Designing a minibinder against a Halomonas glutathione S-transferase

The target is a glutathione S-transferase family protein from Halomonas.

Target sequence: MPLSSGAIWRRHLLPSSPAARAQVDQWLSFIVTEMEQPLWNQAKHKFALPTDKRVPAILPVCAWEFQRALSALERRYNGQENLVGNTFTLADLFLTHTLSWAVSMKHRLPEPLLAYRERHIQRAAMARAIEKEQAAAES

Starting minibinder: QSEALEEILAMFEAVEEIADDADDDDDYRYFAAFAVRFLQFFPVIYFSNGGDGELSPEERRILRRIIERFAEFTDDDDDQQLIRYFERLL

Backbone model:
């Protein structure tokens, strides 16, 4: 069971404190239900469904629903580096992923959320680079 | 390479290590939830980046690994339909 940069990084993704775990669960529930559902419906009707099953009229509704979710997110996000406590958790992982999804679907994000996403993308890229260096050294 | 796909793979591998080292209850559930969202997001990344041909060997390898791992952790009918959708891309 060798430790790696990824193993150290991941040990904080699931906090053990019941209070912190409950906050992570609440964030994940919000992200999955409010933010990702309109993004997935948008992706289905643009790409994933067979062409004859797509309903273009739903796309503006998806955009409207996502903007509602962004407004709700902005009320909960106060510029903090991490959503729960002072460590990177699954809440940050899911939100960063979902914000990247939104950018790919051409949604406009407020500057604080763009900065939040960029910080956490840089963290993930650094961890991967460390793992590649360790793998190269072992070969 | 700074492709969004490699970034997503790094995030997926971090969650996968949790699933490999943890008990088989709440940690497994978080892994499955993340894998589903990654699988839903992959077509957006691929098509938005102008993927107008076949998947590259690297993209195919990454997607296949994710699909195989996710299939080990789910027996839900909706998840199986999502898995089959992505398998057709391979």
């Amino acid at each position: 069971m060798p430790l790696s940069s990824g193993a150290i990084w991941r040990r904080h993704l699931l906090p053990s404190s019941p209070a912190a775990r409950a906050q992570v669960d609440q964030w994940l529930s919000f992200i999955v239900t409010e933010m990702e559902q309109p993004l997935w419906n948008q992706a289905k009707h643009k790409f994933a469904l067979p062409t004859d099953k797509r309903v273009p009229a739903i796309l503006p509704v998806c955009a409207w629903e996502f903007q509602r979710a962004l407004s709700a997110l902005e009320r909960r996000y106060n510029g903090q580096e991490n959503l729960v406590g002072n460590t990177f958790t699954l809440a940050d992982l899911f939100l960063t992923h979902t914000l990247s999804w939104a950018v790919s679907m051409k949604h406009r994000l407020p500057e604080p959320l763009l900065a939040y996403r960029e910080r956490h993308i840089q963290r993930a890229a650094m961890a991967r680079a460390i793992e590649k260096e360790q793998a190269a050294a072992e070969s | 390479q700074s492709e969004a796909l490699e970034e997503i793979l790094a995030m997926f591998e971090a969650v996968e290590e949790i699933a490999d080292d943890a008990d088989d209850d709440d940690d497994y559930r978080y892994f499955a939830a993340f894998a589903v969202r990654f699988l839903q997001f992959f077509p957006v990344i691929y098509f938005s980046n102008g993927g107008d041909g076949e998947l590259s060997p690297e993209e195919r390898r990454i997607l296949r690994r994710i699909i195989e791992r996710f299939a080990e952790f789910t027996d839900d009918d909706d998840d199986q339909q999502l898995i089959r959708y992505f398998e057709r891309l391979l």

All structures and binding effects here are computed rather than measured, so they may be mistaken.

1. The first trial combines A10V, Q40F and F47I. In the binder's first helix, Ala10 grazes target Ala124 and Arg128; in its second, Gln40 rests on target Trp40, and Phe47 meets the target's own Phe47. The variant ranks worse than the start, which remains the current lead. No reliable pose emerges to show which substitution is responsible.

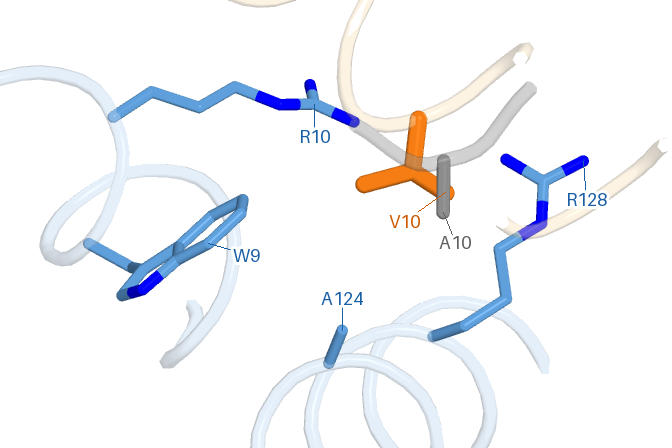
A10V beside target Trp9, Ala124 and Arg128, with the old side chain gray, the new one orange and target residues blue. Dashes in these pictures mark polar contacts in a single prediction; the description keeps to bonds found in a majority of the models.

2. D26G removes a side chain in the binder's second helix that only brushes target Arg21. The ranking is essentially unchanged, and the substitution is not kept. Glycine makes no lasting contact, suggesting that the aspartate contributes little.

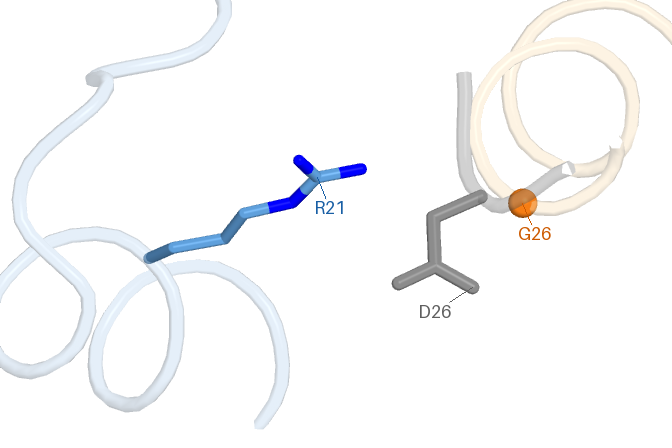
D26G near target Arg21.

3. E7L replaces a first-helix glutamate lying against target Ile121. The modelled interface improves, and this becomes the current lead. Leucine keeps that contact and adds target Ala124 and Ala125, a nonpolar patch that probably suits a hydrocarbon side chain better than a charged one.

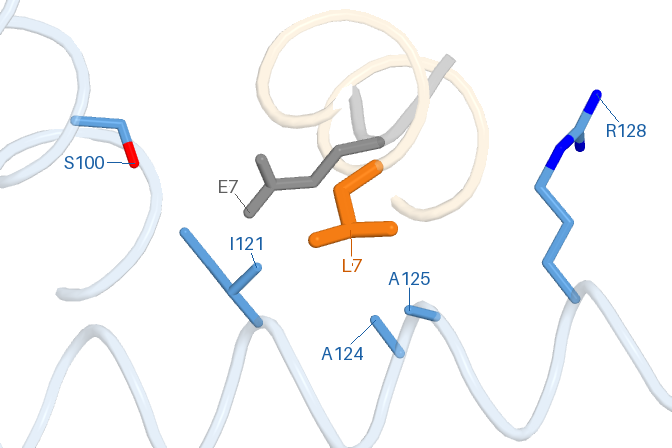
E7L with target Ile121, Ala124 and Ala125.

4. F34Y, Q40K and F41H alter the binder's second helix. Phe34 touches target Leu93, Phe94 and His97; Gln40 touches target Trp40 and Trp101; and Phe41 sits among target His97, Ser100, Trp101 and Ser104. The predicted effect is strongly negative, with no dependable pose. Making two packed rings more polar may be costly, though the three effects cannot be separated.

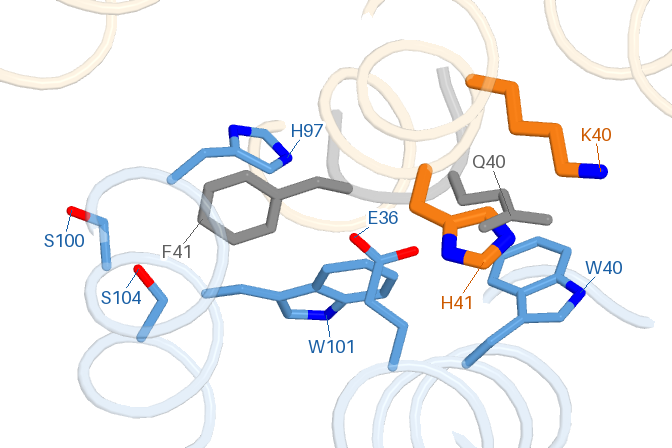
F41H and Q40K, overlaid on the earlier pose, near target Trp40, His97 and Trp101.

5. A33R, Q40R and S48E put charges along the same helix. Binder Ala33 touches target Phe94, Gln40 lies against target Trp40 and Trp101, and Ser48 hydrogen-bonds to the backbone of target Ser104. This design ranks far better, and all three substitutions join E7L in the current lead. Arg40 keeps both tryptophan contacts and forms a salt bridge with target Glu36. Glu48 leans on target Phe47 and pairs with target Lys106, while Arg33 has no steady partner. The new salt bridges plausibly help, but this trial isolates neither.

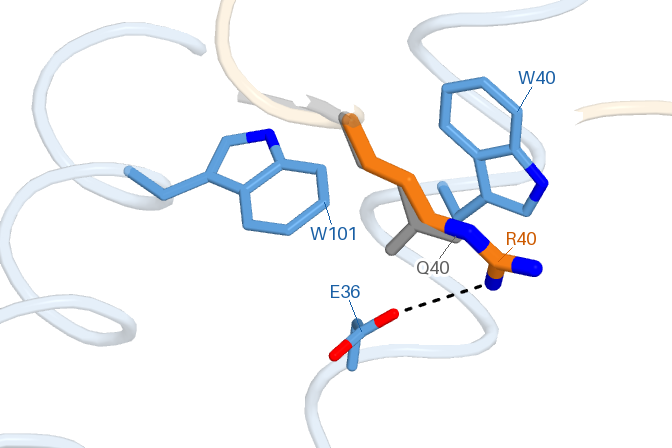
Q40R with target Glu36, Trp40 and Trp101.

6. Next come F31Y, R40Q and F41V in the binder's second helix. Phe31 contacts target Leu14 and Leu90, Arg40 bridges to target Glu36, and Phe41 meets target His97, Trp101 and Ser104. The modelled interface deteriorates sharply. In a shifted pose, Tyr31 gains a hydrogen bond to target Asp25, Gln40 lacks the salt bridge, and Val41 touches target Trp40 and Trp101. Losing the charge pair and the large ring may outweigh the new bond.

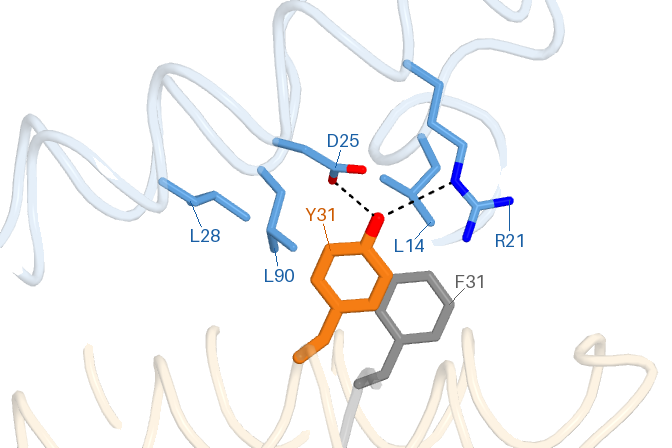
F31Y among target Leu14, Asp25, Leu28 and Leu90.

7. Q1K changes the binder's first residue, which lies in a loop without a stable target contact. By the model, the variant is much less likely to bind. Lysine finds no partner either. Elsewhere, binder Met11 loses target Trp9 and binder Pro43 loses target Ala48, but the contacts do not clearly explain so large an effect.

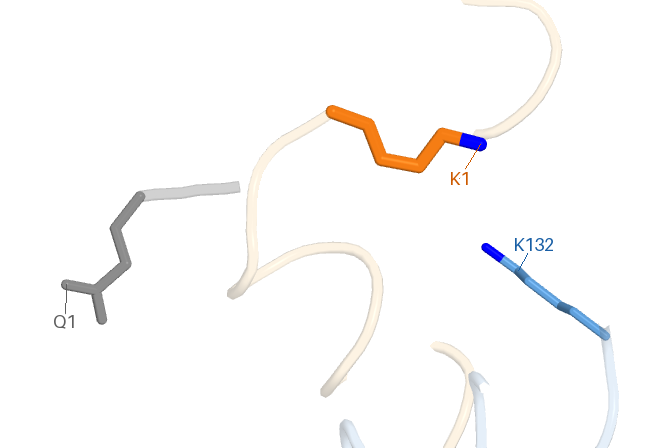
Q1K near target Lys132, with the old binder overlaid on the new pose.

8. E48F puts an aromatic ring in place of the binder glutamate that touches target Phe47 and pairs with target Lys106. The result is far inferior by the score, and its placement is uncertain. Phenylalanine cannot form the salt bridge, a likely reason for the drop.

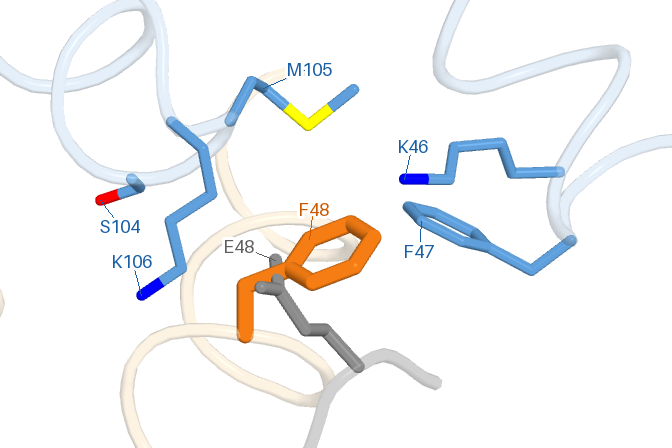
E48F near target Phe47 and Lys106.

9. A14G, Y30L and F31Q span the binder's first two helices. Ala14 sits against target Trp9 and Arg10, Tyr30 hydrogen-bonds to target Asp25, and Phe31 covers target Leu14 and Leu90. The combination ranks far worse. Leu30 reaches target Leu90, but Gly14 and Gln31 hold no steady contacts. Lost packing and the missing hydrogen bond could both contribute.

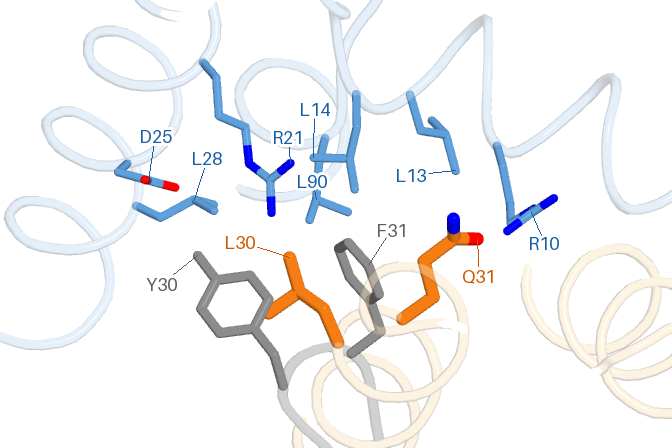
Y30L and F31Q with target Leu14, Asp25 and Leu90.

10. F47L exchanges the second-helix ring that meets target Phe47 for a branched side chain. The predicted effect is large and negative. Leucine still touches that residue, while binder Pro43, Met11 and Val15 each lose a contact. A broad aromatic face may seat this end of the helix better than leucine can.

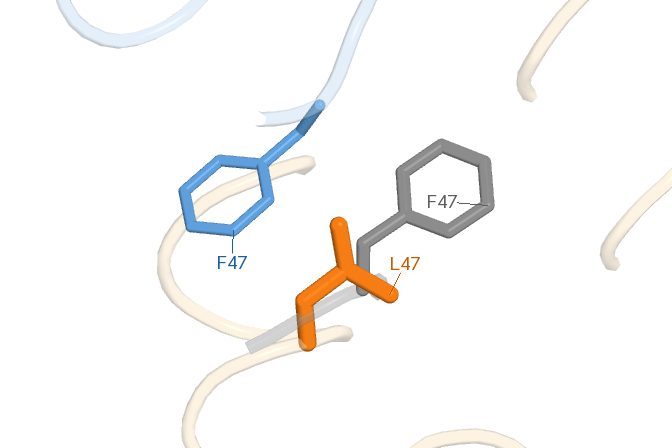
Binder F47L opposite target Phe47.

11. F38W enlarges a second-helix ring that rests on target Phe94 and His97. The design ranks much worse than the current lead. Tryptophan keeps both partners and adds target Leu93, but binder Val15 loses that same leucine and binder Phe41 loses target Ser104. The extra bulk may disturb its neighbours' packing.

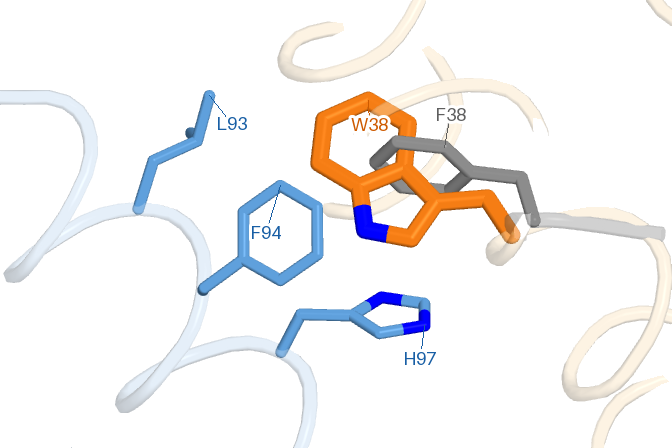
F38W with target Leu93, Phe94 and His97.

12. E48V returns to the binder glutamate beside target Phe47 and Lys106. The modelled interface deteriorates greatly. Valine preserves the contact with the ring but gives up the salt bridge. Together with E48F, this suggests that nonpolar packing cannot substitute for the charge pair here.

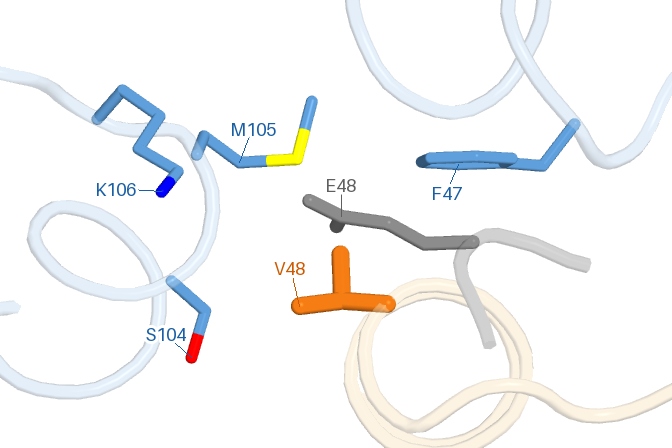
E48V near target Phe47, Met105 and Lys106.

13. F34I replaces the second-helix phenylalanine that now touches target Leu28 and Phe94. Binding becomes much less likely, by the model. Isoleucine retains both contacts and adds target Leu90, yet binder Val15, Phe41 and Pro43 lose contacts elsewhere. Shape probably matters here as well as hydrophobicity, since isoleucine branches near the backbone and lacks a flat face.

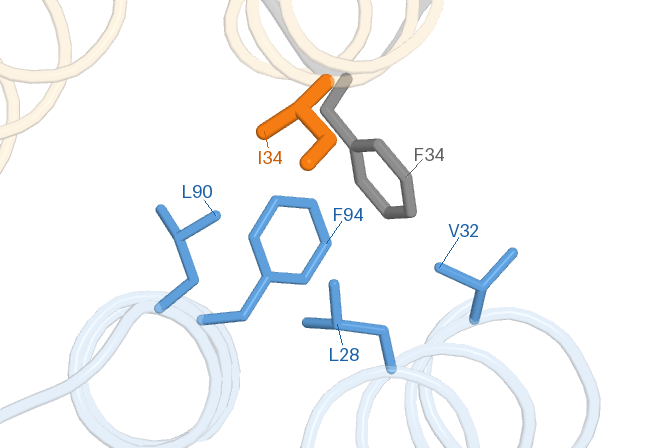
F34I among target Leu28, Leu90 and Phe94.

14. V15K, I18V and F31E change a nonpolar cluster across the binder's first two helices. Val15 touches target Leu93 and Phe94, Ile18 touches target Leu13, and Phe31 touches target Leu14 and Leu90. By the score, this variant is far inferior, and no trustworthy pose results. Burying charges against these oily residues is a plausible cause, although no substitution is tested alone.

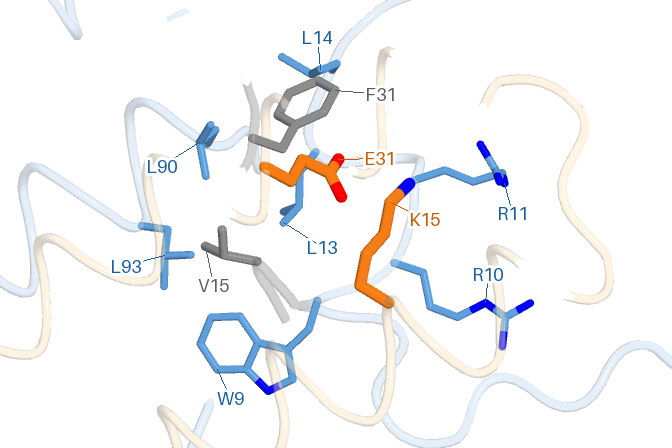
F31E and V15K near target Leu14, Leu90 and Leu93.

15. I8N, V44F and F47L arrive together. Binder Ile8, in the first helix, contacts target His97 and Ser100; in the second, Val44 contacts target Trp101 and Met105, and Phe47 meets its target namesake. The predicted effect is heavily negative, and the binder cannot be placed with confidence. F47L is already damaging alone, so the roles of the other two remain unclear.

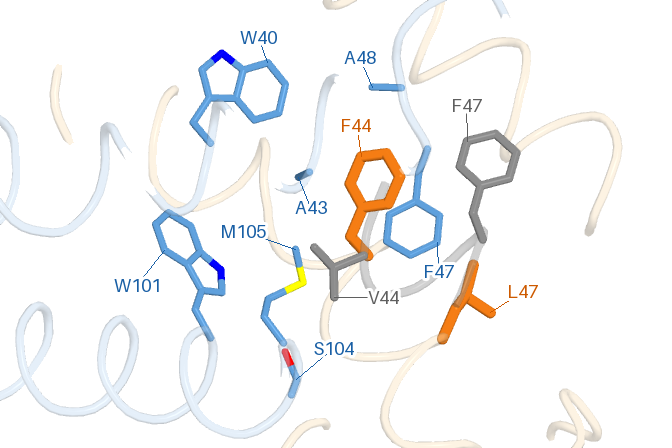
V44F and F47L with target Phe47, Trp101 and Met105.

16. F38L shrinks the binder side chain lying on target Phe94 and His97. It ranks about level with the current lead and is not carried forward. Leucine has no persistent target contact, while binder Glu3 gains a salt bridge to target Arg117 amid other shifts. Taken with F38W, this suggests that the position tolerates losing its ring better than gaining bulk.

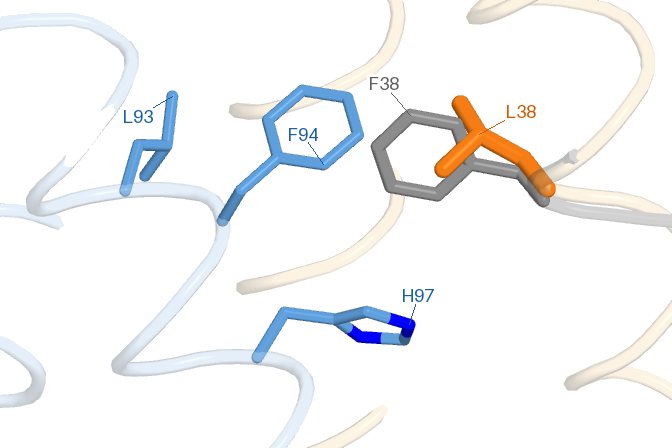
F38L beside target Leu93, Phe94 and His97.

17. R40I replaces the binder arginine that pairs with target Glu36 and lies along target Trp40 and Trp101. The variant ranks far worse and yields no reliable pose. Isoleucine has neither the reach nor the charge of arginine, which probably suits a site with an acid beside aromatic rings.

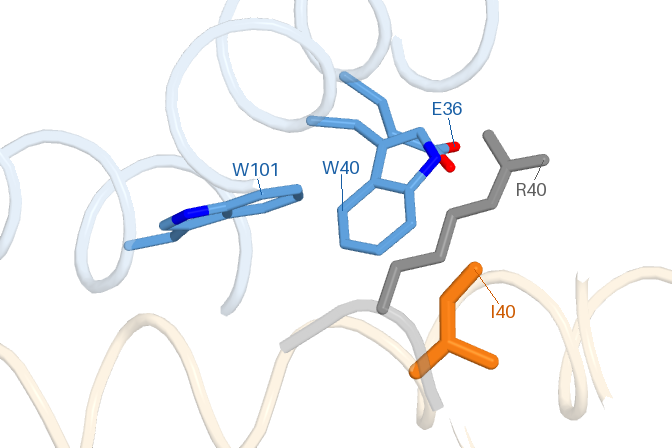
R40I with target Glu36, Trp40 and Trp101.

18. A14W, Y30Q and F47K alter three separate binder contacts: Ala14 with target Trp9 and Arg10, Tyr30 with target Asp25, and Phe47 with target Phe47. The model finds this design much less likely to bind and leaves its pose unresolved. Crowding at binder position 14 or loss of either ring could contribute.

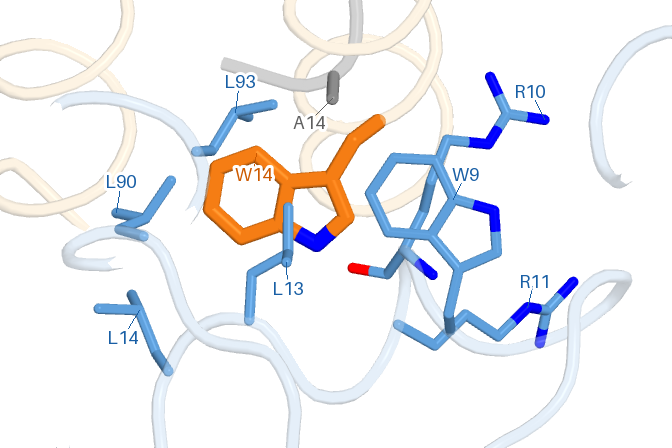
A14W near target Trp9, Arg10 and Leu13.

The best design overall comes from trial 5 and carries E7L, A33R, Q40R and S48E. It ranks far better than the start, with a confidently predicted interface.

Final sequence: QSEALELILAMFEAVEEIADDADDDDDYRYFARFAVRFLRFFPVIYFENGGDGELSPEERRILRRIIERFAEFTDDDDDQQLIRYFERLL

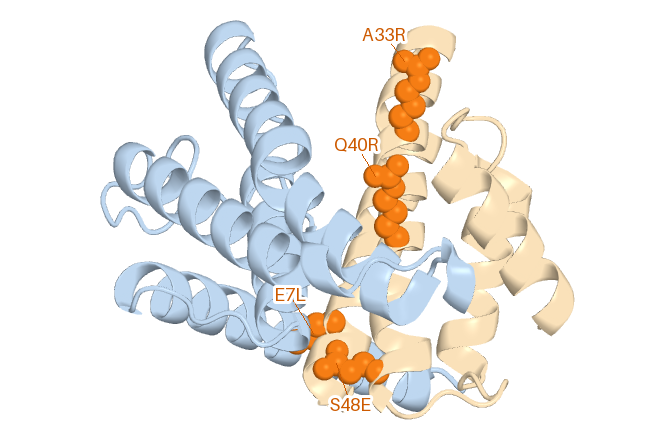
The final complex, with the target pale blue, the binder pale orange and side chains that differ from the start as orange spheres.

Against this target, the predictions favor two binder helices presenting a nonpolar face flanked by matched charges. Single substitutions give the clearest support to leucine at binder position 7, against target Ile121, Ala124 and Ala125, and to phenylalanine at binder positions 34 and 47, against target Phe94 and Phe47 respectively. They also favor binder Arg40 beside target Glu36, Trp40 and Trp101, and binder Glu48 paired with target Lys106.

Binder Met11, Val15, Phe31, Phe41 and Val44 supply further nonpolar packing in the model, though none is varied alone. The predictions argue against replacing the charges at binder positions 40 and 48 with hydrophobic residues, trading the rings at 34 and 47 for branched chains, or enlarging 38 to tryptophan, although leucine is tolerated there. More tentatively, they disfavor placing charged or polar groups against the target's leucine-rich patch.